# Substitutions in a nanobody designed against an HxlR-type helix-turn-helix protein

The starting design is a 123-residue nanobody that sits on a mostly helical patch of an HTH hxlR-type domain-containing protein from Bacteroidota. All structures and binding changes come from a prediction model and its assessment of each interface, not from measurement.

Target sequence: MEHSENDTTMQECPGQLSLLMVRDIMQLLSGRWKMQIVVFLLNNGTTRFMDLQRGVSGISARVLSKDLQELEQSQLVLRKAKDPKLSIVDYELTSNGRDLEPVIKTMAAWGTNYFNK

Starting nanobody: EVQLLESGGGEVQPGGSLRLSCAASGFTVGNADMSWYRQAPGKQREWVSTILWTGSTYYAESVKGRFTISRDNAKNTLYLQMSSLRAEDTAVYYCAKMGVFIDDPSEADAVYWGQGTLVTVKP

Here is the predicted structure of the unmutated complex.
Amino acid sequence: MEHSENDTTMQECPGQLSLLMVRDIMQLLSGRWKMQIVVFLLNNGTTRFMDLQRGVSGISARVLSKDLQELEQSQLVLRKAKDPKLSIVDYELTSNGRDLEPVIKTMAAWGTNYFNK
Amino acid sequence: EVQLLESGGGEVQPGGSLRLSCAASGFTVGNADMSWYRQAPGKQREWVSTILWTGSTYYAESVKGRFTISRDNAKNTLYLQMSSLRAEDTAVYYCAKMGVFIDDPSEADAVYWGQGTLVTVKP
Repeated sequence: MEHSENDTTMQECPGQLSLLMVRDIMQLLSGRWKMQIVVFLLNNGTTRFMDLQRGVSGISARVLSKDLQELEQSQLVLRKAKDPKLSIVDYELTSNGRDLEPVIKTMAAWGTNYFNK
Repeated sequence: EVQLLESGGGEVQPGGSLRLSCAASGFTVGNADMSWYRQAPGKQREWVSTILWTGSTYYAESVKGRFTISRDNAKNTLYLQMSSLRAEDTAVYYCAKMGVFIDDPSEADAVYWGQGTLVTVKP
């Protein structure tokens, strides 16, 4: 299948349109950490900033803040202010973010096979 | 927001059948690894069955051949068809969305749980 089965308006140039979509998603999830942030949230649900930083080993607070802001702007992560006066903030995936699960699993399966040859 | 809403529980005679449903929202059931668990009175919650996003299915030994896990992606619903029911199947049954990268479905952690539906197999 060279195109999305659910895209009834975008089926005229499947190979070219598919390449543009791959390019766009690679830019959306760019960098060392964003996929790891998404995986952590897939496995833990709604998470406070400090717990997320501890869970994504090696990430600095500055980079985590930047990457979360970019993921929020891409509508993959939702920032939930529990109490704005106390600066208590939770992060969770949106529905779009949770639907990255099969993408991530497919990449991991391919990589496992590739790197174990 | 992720929600899992079980239904279809009730009372049944030994040897009878029931189908449990779990309506999901906030994610696509077909993109996730989904499980059923159960908790009998006075016992720990135990794993019953898992369907992986690939469609592969796994069952606890106690239910193999009697229970069938399935899903309907158009309805975003997970099912558990139970047949040849026995008294030891009496429990609250829970639907669960699992984490990613499951190695052993029987040992994997659930991330989201439903509220449960009671199945009672009468004597």

Numbering is sequential along each chain, and residues belong to the nanobody unless marked as the target's. In CDR3, V100 lies against target L42, N43, E101 and K105, while F101 meets target V39, I104, K105 and A108. Salt bridges join D33 to target K105 and K97 to target E101. CDR1 runs past target R98, D99 and P102, and W53 in CDR2 covers target P102 and K105. This design is the first template, the name used for the best design so far, from which each variant is made.

Variant 1. D33P has a strongly negative predicted effect. In the template, this CDR1 aspartate pairs with target K105, although it also lies near the like charge of target E101. The variant cannot be placed reliably on the target. Proline removes the charge and restricts the backbone, and either change could be responsible.

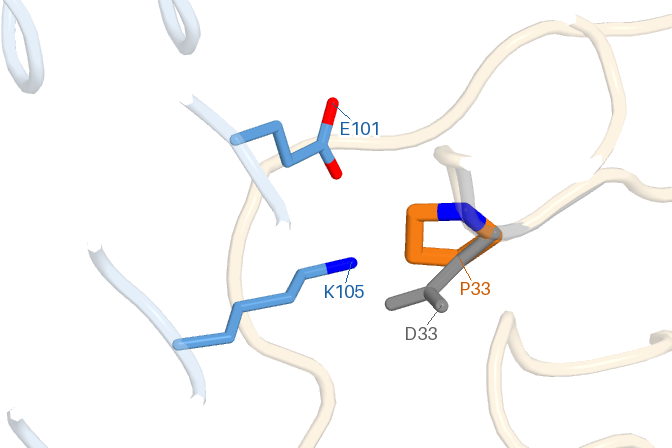
D33P, overlaid on the template's pose near target E101 and K105, with the old side chain gray, the new one orange and target residues blue. These views use one predicted model apiece and draw its polar contacts as dashes; a bond that most other predictions lack is treated as absent in the text.

Variant 2. N31S/W53L/V100A/Y112L underperforms badly in silico and yields no dependable binding geometry. All four side chains shrink, including those that cover target P102 and the valine that reaches target L42. Loss of buried surface is a plausible cause, but no single substitution can be blamed.

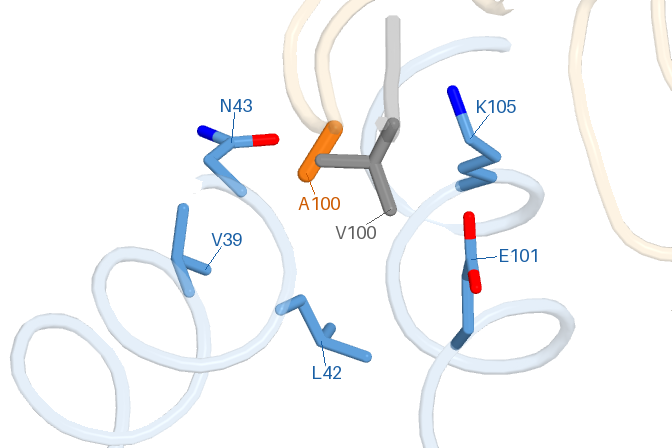
V100A with target V39, L42, N43, E101 and K105.

Variant 3. With F27K, predicted binding is improved. The CDR1 phenylalanine rests against target R98, whereas the lysine forms a salt bridge with target D99. The V100 backbone gains a hydrogen bond to target K105, and D33 is no longer close to target E101. These changes appear to outweigh the loss of hydrogen bonds from G26 to target R98 and from T28 to target D99, along with a new like-charge approach between E1 and target E92. This variant becomes the template.

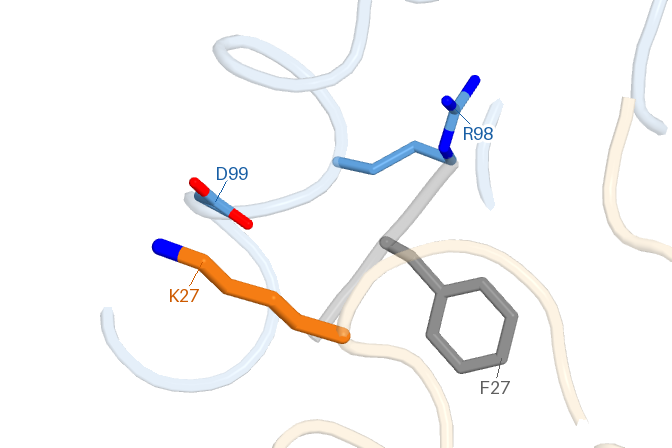
F27K beside target R98 and D99.

Variant 4. K27F/N31A/W53R/V100L is far inferior by the score, and its placement is uncertain. It gives up the lysine and asparagine that both bond to target D99 in the template. It also puts a positive charge at a position facing target K105 and enlarges the closely surrounded V100. Any of these could contribute.

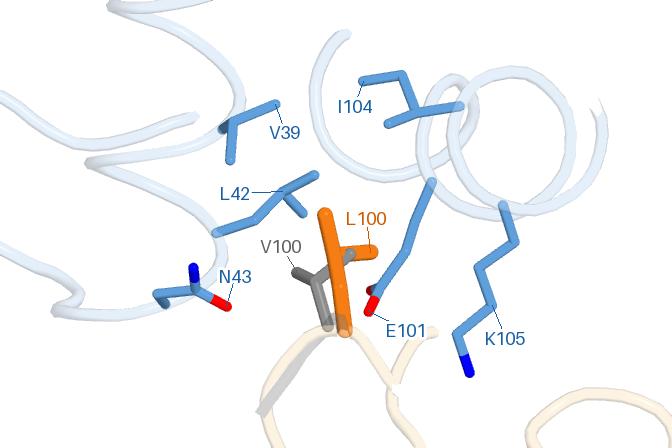
V100L among target V39, L42, N43, E101, I104 and K105.

Variant 5. K27F/D33N/V100I/V111K is predicted to impair binding severely. No trustworthy pose emerges, so only the template's contacts offer clues. The charged partners of target D99 and K105 disappear together, and both valines that touch target N43 become larger. The lost salt bridges are a reasonable, though unproven, explanation.

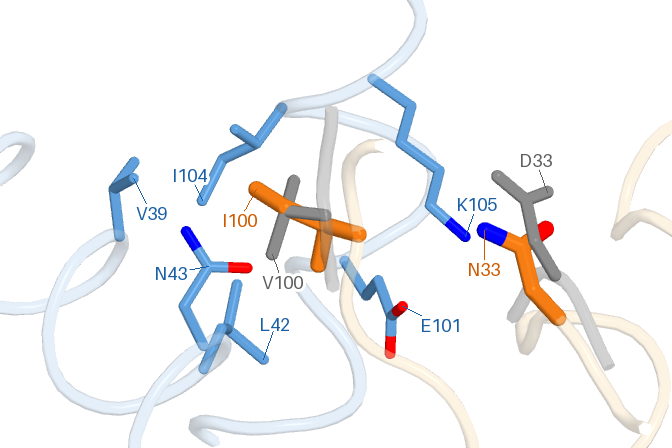
V100I and D33N with target V39, L42, N43, E101, I104 and K105.

Variant 6. Predicted binding is sharply reduced by A32K. The CDR1 alanine only grazes target E101, and the lysine lies against that glutamate without forming a salt bridge. Hydrogen bonds from N31 to target D99 and from the V100 backbone to target K105 are lost. The long side chain probably disturbs its neighbors, so a nearby opposite charge does not guarantee a gain.

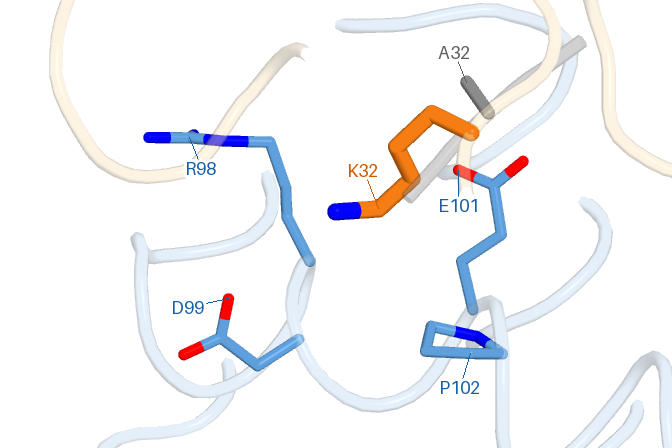
A32K near target R98, D99, E101 and P102.

Variant 7. K27R leaves predicted binding essentially unchanged. Arginine trades the salt bridge to target D99 for one to target E101, and it lies against the positively charged target R98. Added packing and charge repulsion may roughly cancel. The template keeps K27.

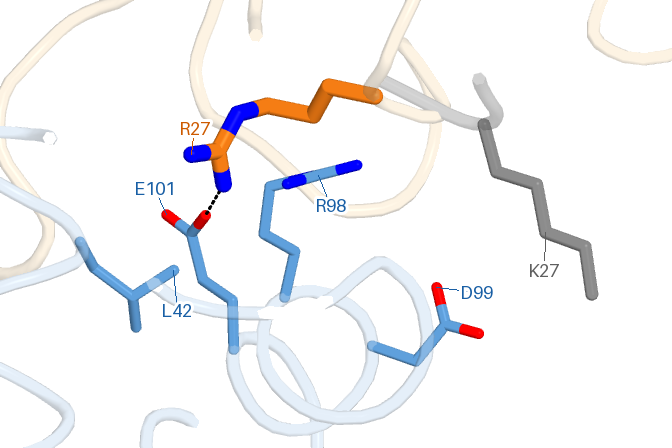
K27R with target L42, R98, D99 and E101.

Variant 8. N31V underperforms the template in silico. Valine preserves this CDR1 position's contact with target P102 but cannot reproduce the asparagine's hydrogen bond to target D99. The bond between the V100 backbone and target K105 also goes. Nonpolar contact alone seems insufficient here.

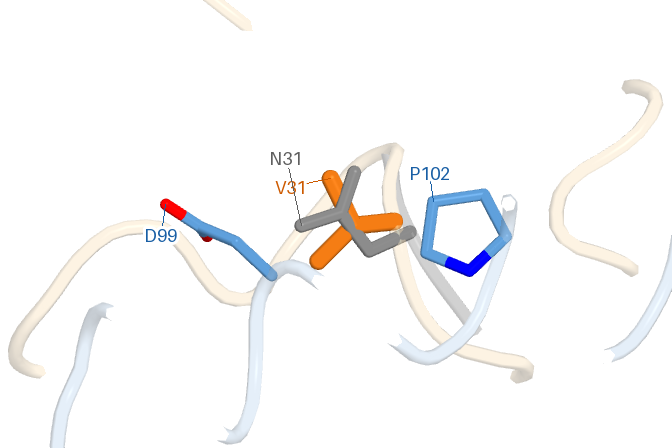
N31V beside target D99 and P102.

Variant 9. For W53R/G99P/I102T/D103L, the predicted effect is strongly negative, with no reliable docking. Arginine replaces the tryptophan covering target P102, K105 and T106, and may be repelled by that lysine. The three CDR3 positions have little or no contact with the target, but could influence loop shape. These effects cannot be separated.

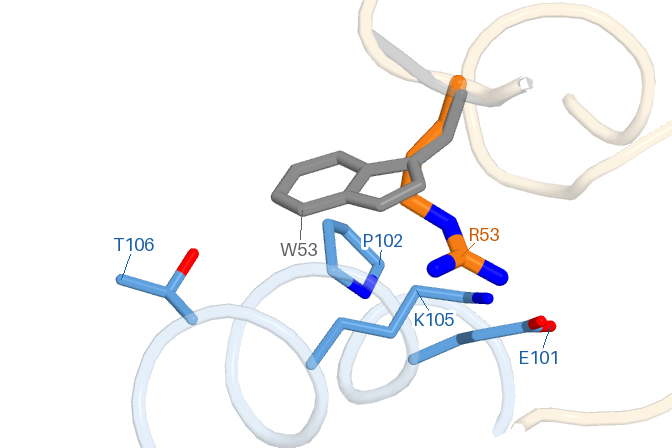
W53R, overlaid on the template's pose, with target E101, P102, K105 and T106.

Variant 10. N31F is greatly inferior to the template by the score. Like valine, phenylalanine still touches target P102, while the hydrogen bond to target D99 and the V100 backbone bond to target K105 are lost. The contacts do not explain the larger penalty, although the ring's bulk may add to the cost of losing the amide.

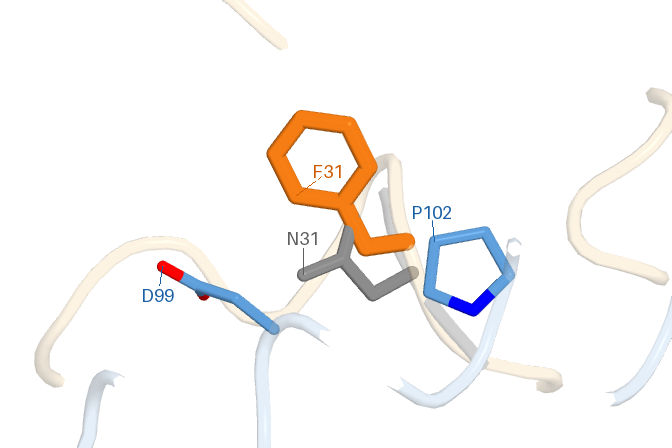
N31F beside target D99 and P102.

Variant 11. Y112F outperforms the template in silico. At the end of CDR3, tyrosine only brushes target G45, whereas phenylalanine settles against this loop residue. E1 also gains contact with target G45, and V100 reaches target V39. Removing the hydroxyl may let the ring approach the backbone that glycine leaves exposed. Y112F joins F27K in the template.

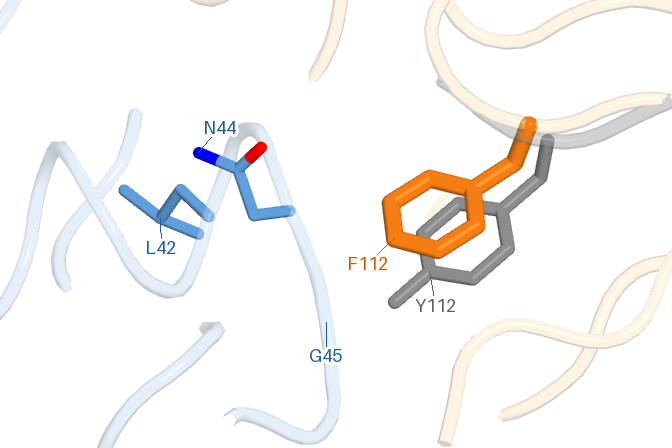
Y112F with target L42, N44 and G45.

Variant 12. N31A/A32S/T54D/D109S greatly reduces predicted binding. S32 gains a hydrogen bond to target E101, but A31 loses the one to target D99. V100 loses both its packing and its backbone bond with target K105, and E1 leaves target G45. Positions 54 and 109 make no lasting contact before or after. The pattern resembles the other N31 replacements, although this variant does not isolate the cause.

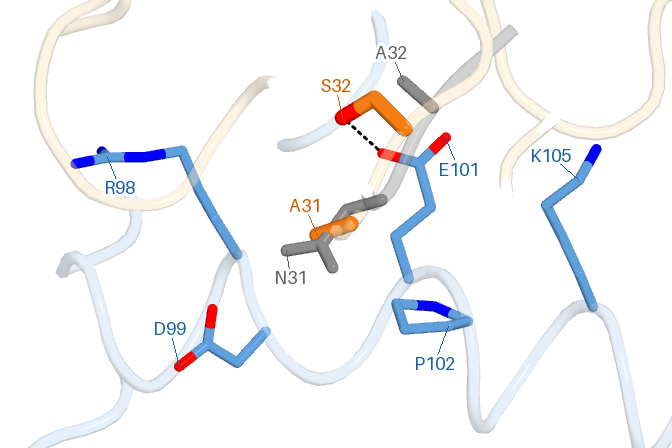
N31A and A32S with target R98, D99, E101, P102 and K105.

Variant 13. A large impairment of binding is predicted for D33R/W53Y/G99D/V111E, whose position on the target is unresolved. D33R turns the partner of target K105 into a like charge, and two acidic side chains enter CDR3 near target N43. The aromatic group over target P102 also shrinks. Charge reversal is a likely contributor, but is not tested alone.

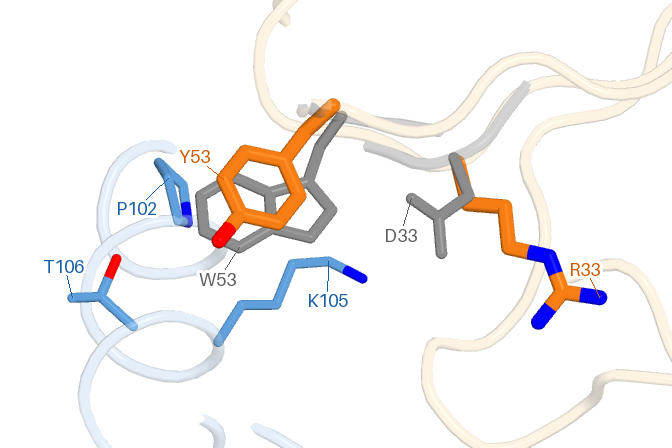
W53Y and D33R, overlaid on the template's pose, with target P102, K105 and T106.

Variant 14. K27R/D33E/F101W/F112M underperforms by a wide margin in silico and gives no credible pose. K27R alone is about neutral in variant 7, which points toward the other substitutions or their combination. Tryptophan may be too large for the patch formed by target V39, I104 and A108. Glutamate may misalign the salt bridge to target K105, and methionine removes the ring lying on target G45.

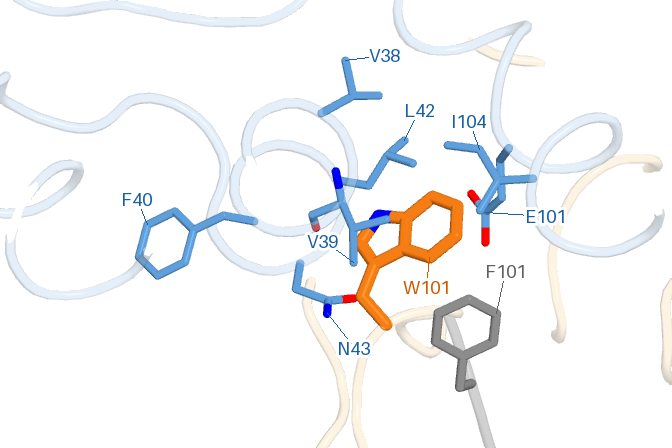
F101W among target V38, V39, F40, L42, N43, E101 and I104.

Variant 15. G26Y/W53Q/S56K/G99P is superior by the score. Y26 gives CDR1 a contact with target R98, whose flat guanidinium group suits an aromatic partner. Q53 still touches target P102 and K105, though not T106, and K56 has no stable contact. P99 only skims target N43 but may stiffen CDR3, and its presence shows that the proline of variant 9 can be tolerated. V100 loses packing against target N43 and K105 while keeping its backbone bonds to them. The gain cannot be assigned to one substitution, and all four enter the template.

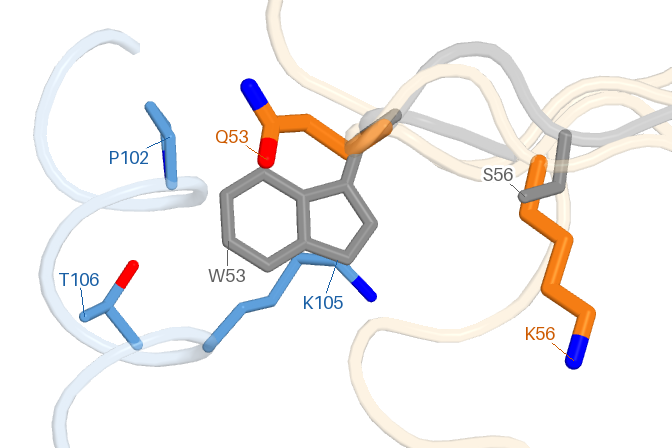
W53Q and S56K with target P102, K105 and T106.

Variant 16. The predicted effect of Y26R is negative. Arginine still lies against target R98, but now brings two positive charges together. E1 loses its hydrogen bonds to target T46, although it also moves away from the like charge of target E92, and F112 gains contact with target N44. Repulsion and the lost bonds probably dominate, and the template retains Y26.

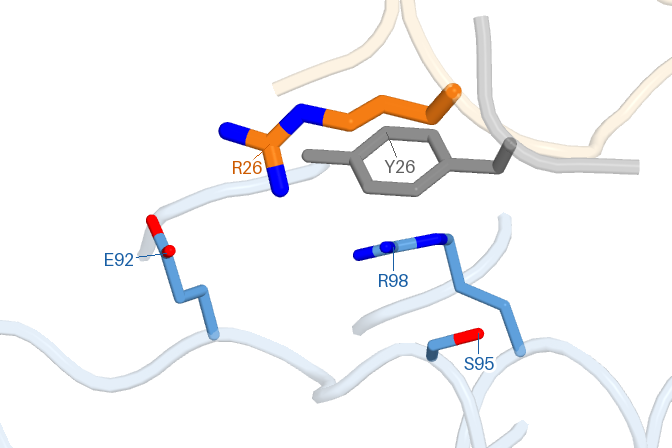
Y26R near target E92, S95 and R98.

The best design overall is variant 15, which carries G26Y/F27K/W53Q/S56K/G99P/Y112F relative to the start. It far outperforms the starting design in silico, and its interface is modelled with confidence.

Final nanobody: EVQLLESGGGEVQPGGSLRLSCAASYKTVGNADMSWYRQAPGKQREWVSTILQTGKTYYAESVKGRFTISRDNAKNTLYLQMSSLRAEDTAVYYCAKMPVFIDDPSEADAVFWGQGTLVTVKP

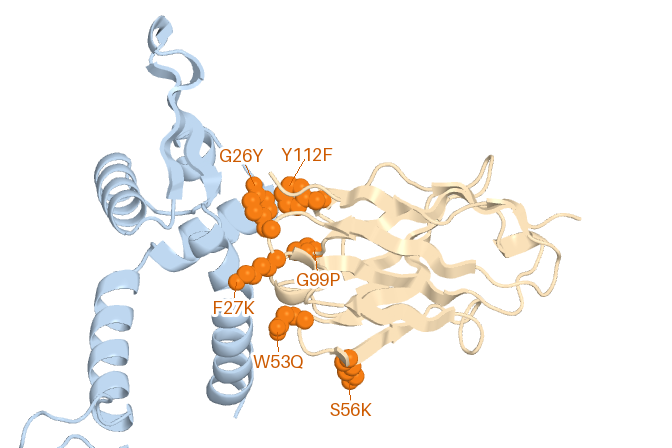
The final complex, with the target pale blue, the nanobody pale orange and side chains that differ from the start as orange spheres.

Against this target, the predictions favor a hydrophobic center bordered by matched charges. V100 and F101 cover target V39, L42, I104 and A108, with the V100 backbone bonding to target N43 and K105. Around them, K27, K97 and D33 pair with target D99, E101 and K105, respectively. Position 27 does about equally well with lysine or arginine, while position 31 favors asparagine, which both touches target P102 and bonds to target D99. At the edges, the preferred residues are aromatic: phenylalanine at 112 against target G45, and tyrosine rather than arginine at 26 against target R98. Position 53 accepts glutamine, at least alongside its accompanying substitutions.

The predictions disfavor hydrophobic replacements for N31, lysine at 32 and proline at 33. Every variant that alters V100, F101 or V111, replaces D33, or puts arginine at 53 also fares much worse. Most of that evidence comes from combined substitutions, so it supports preserving the center and its salt bridges without showing that each residue is irreplaceable.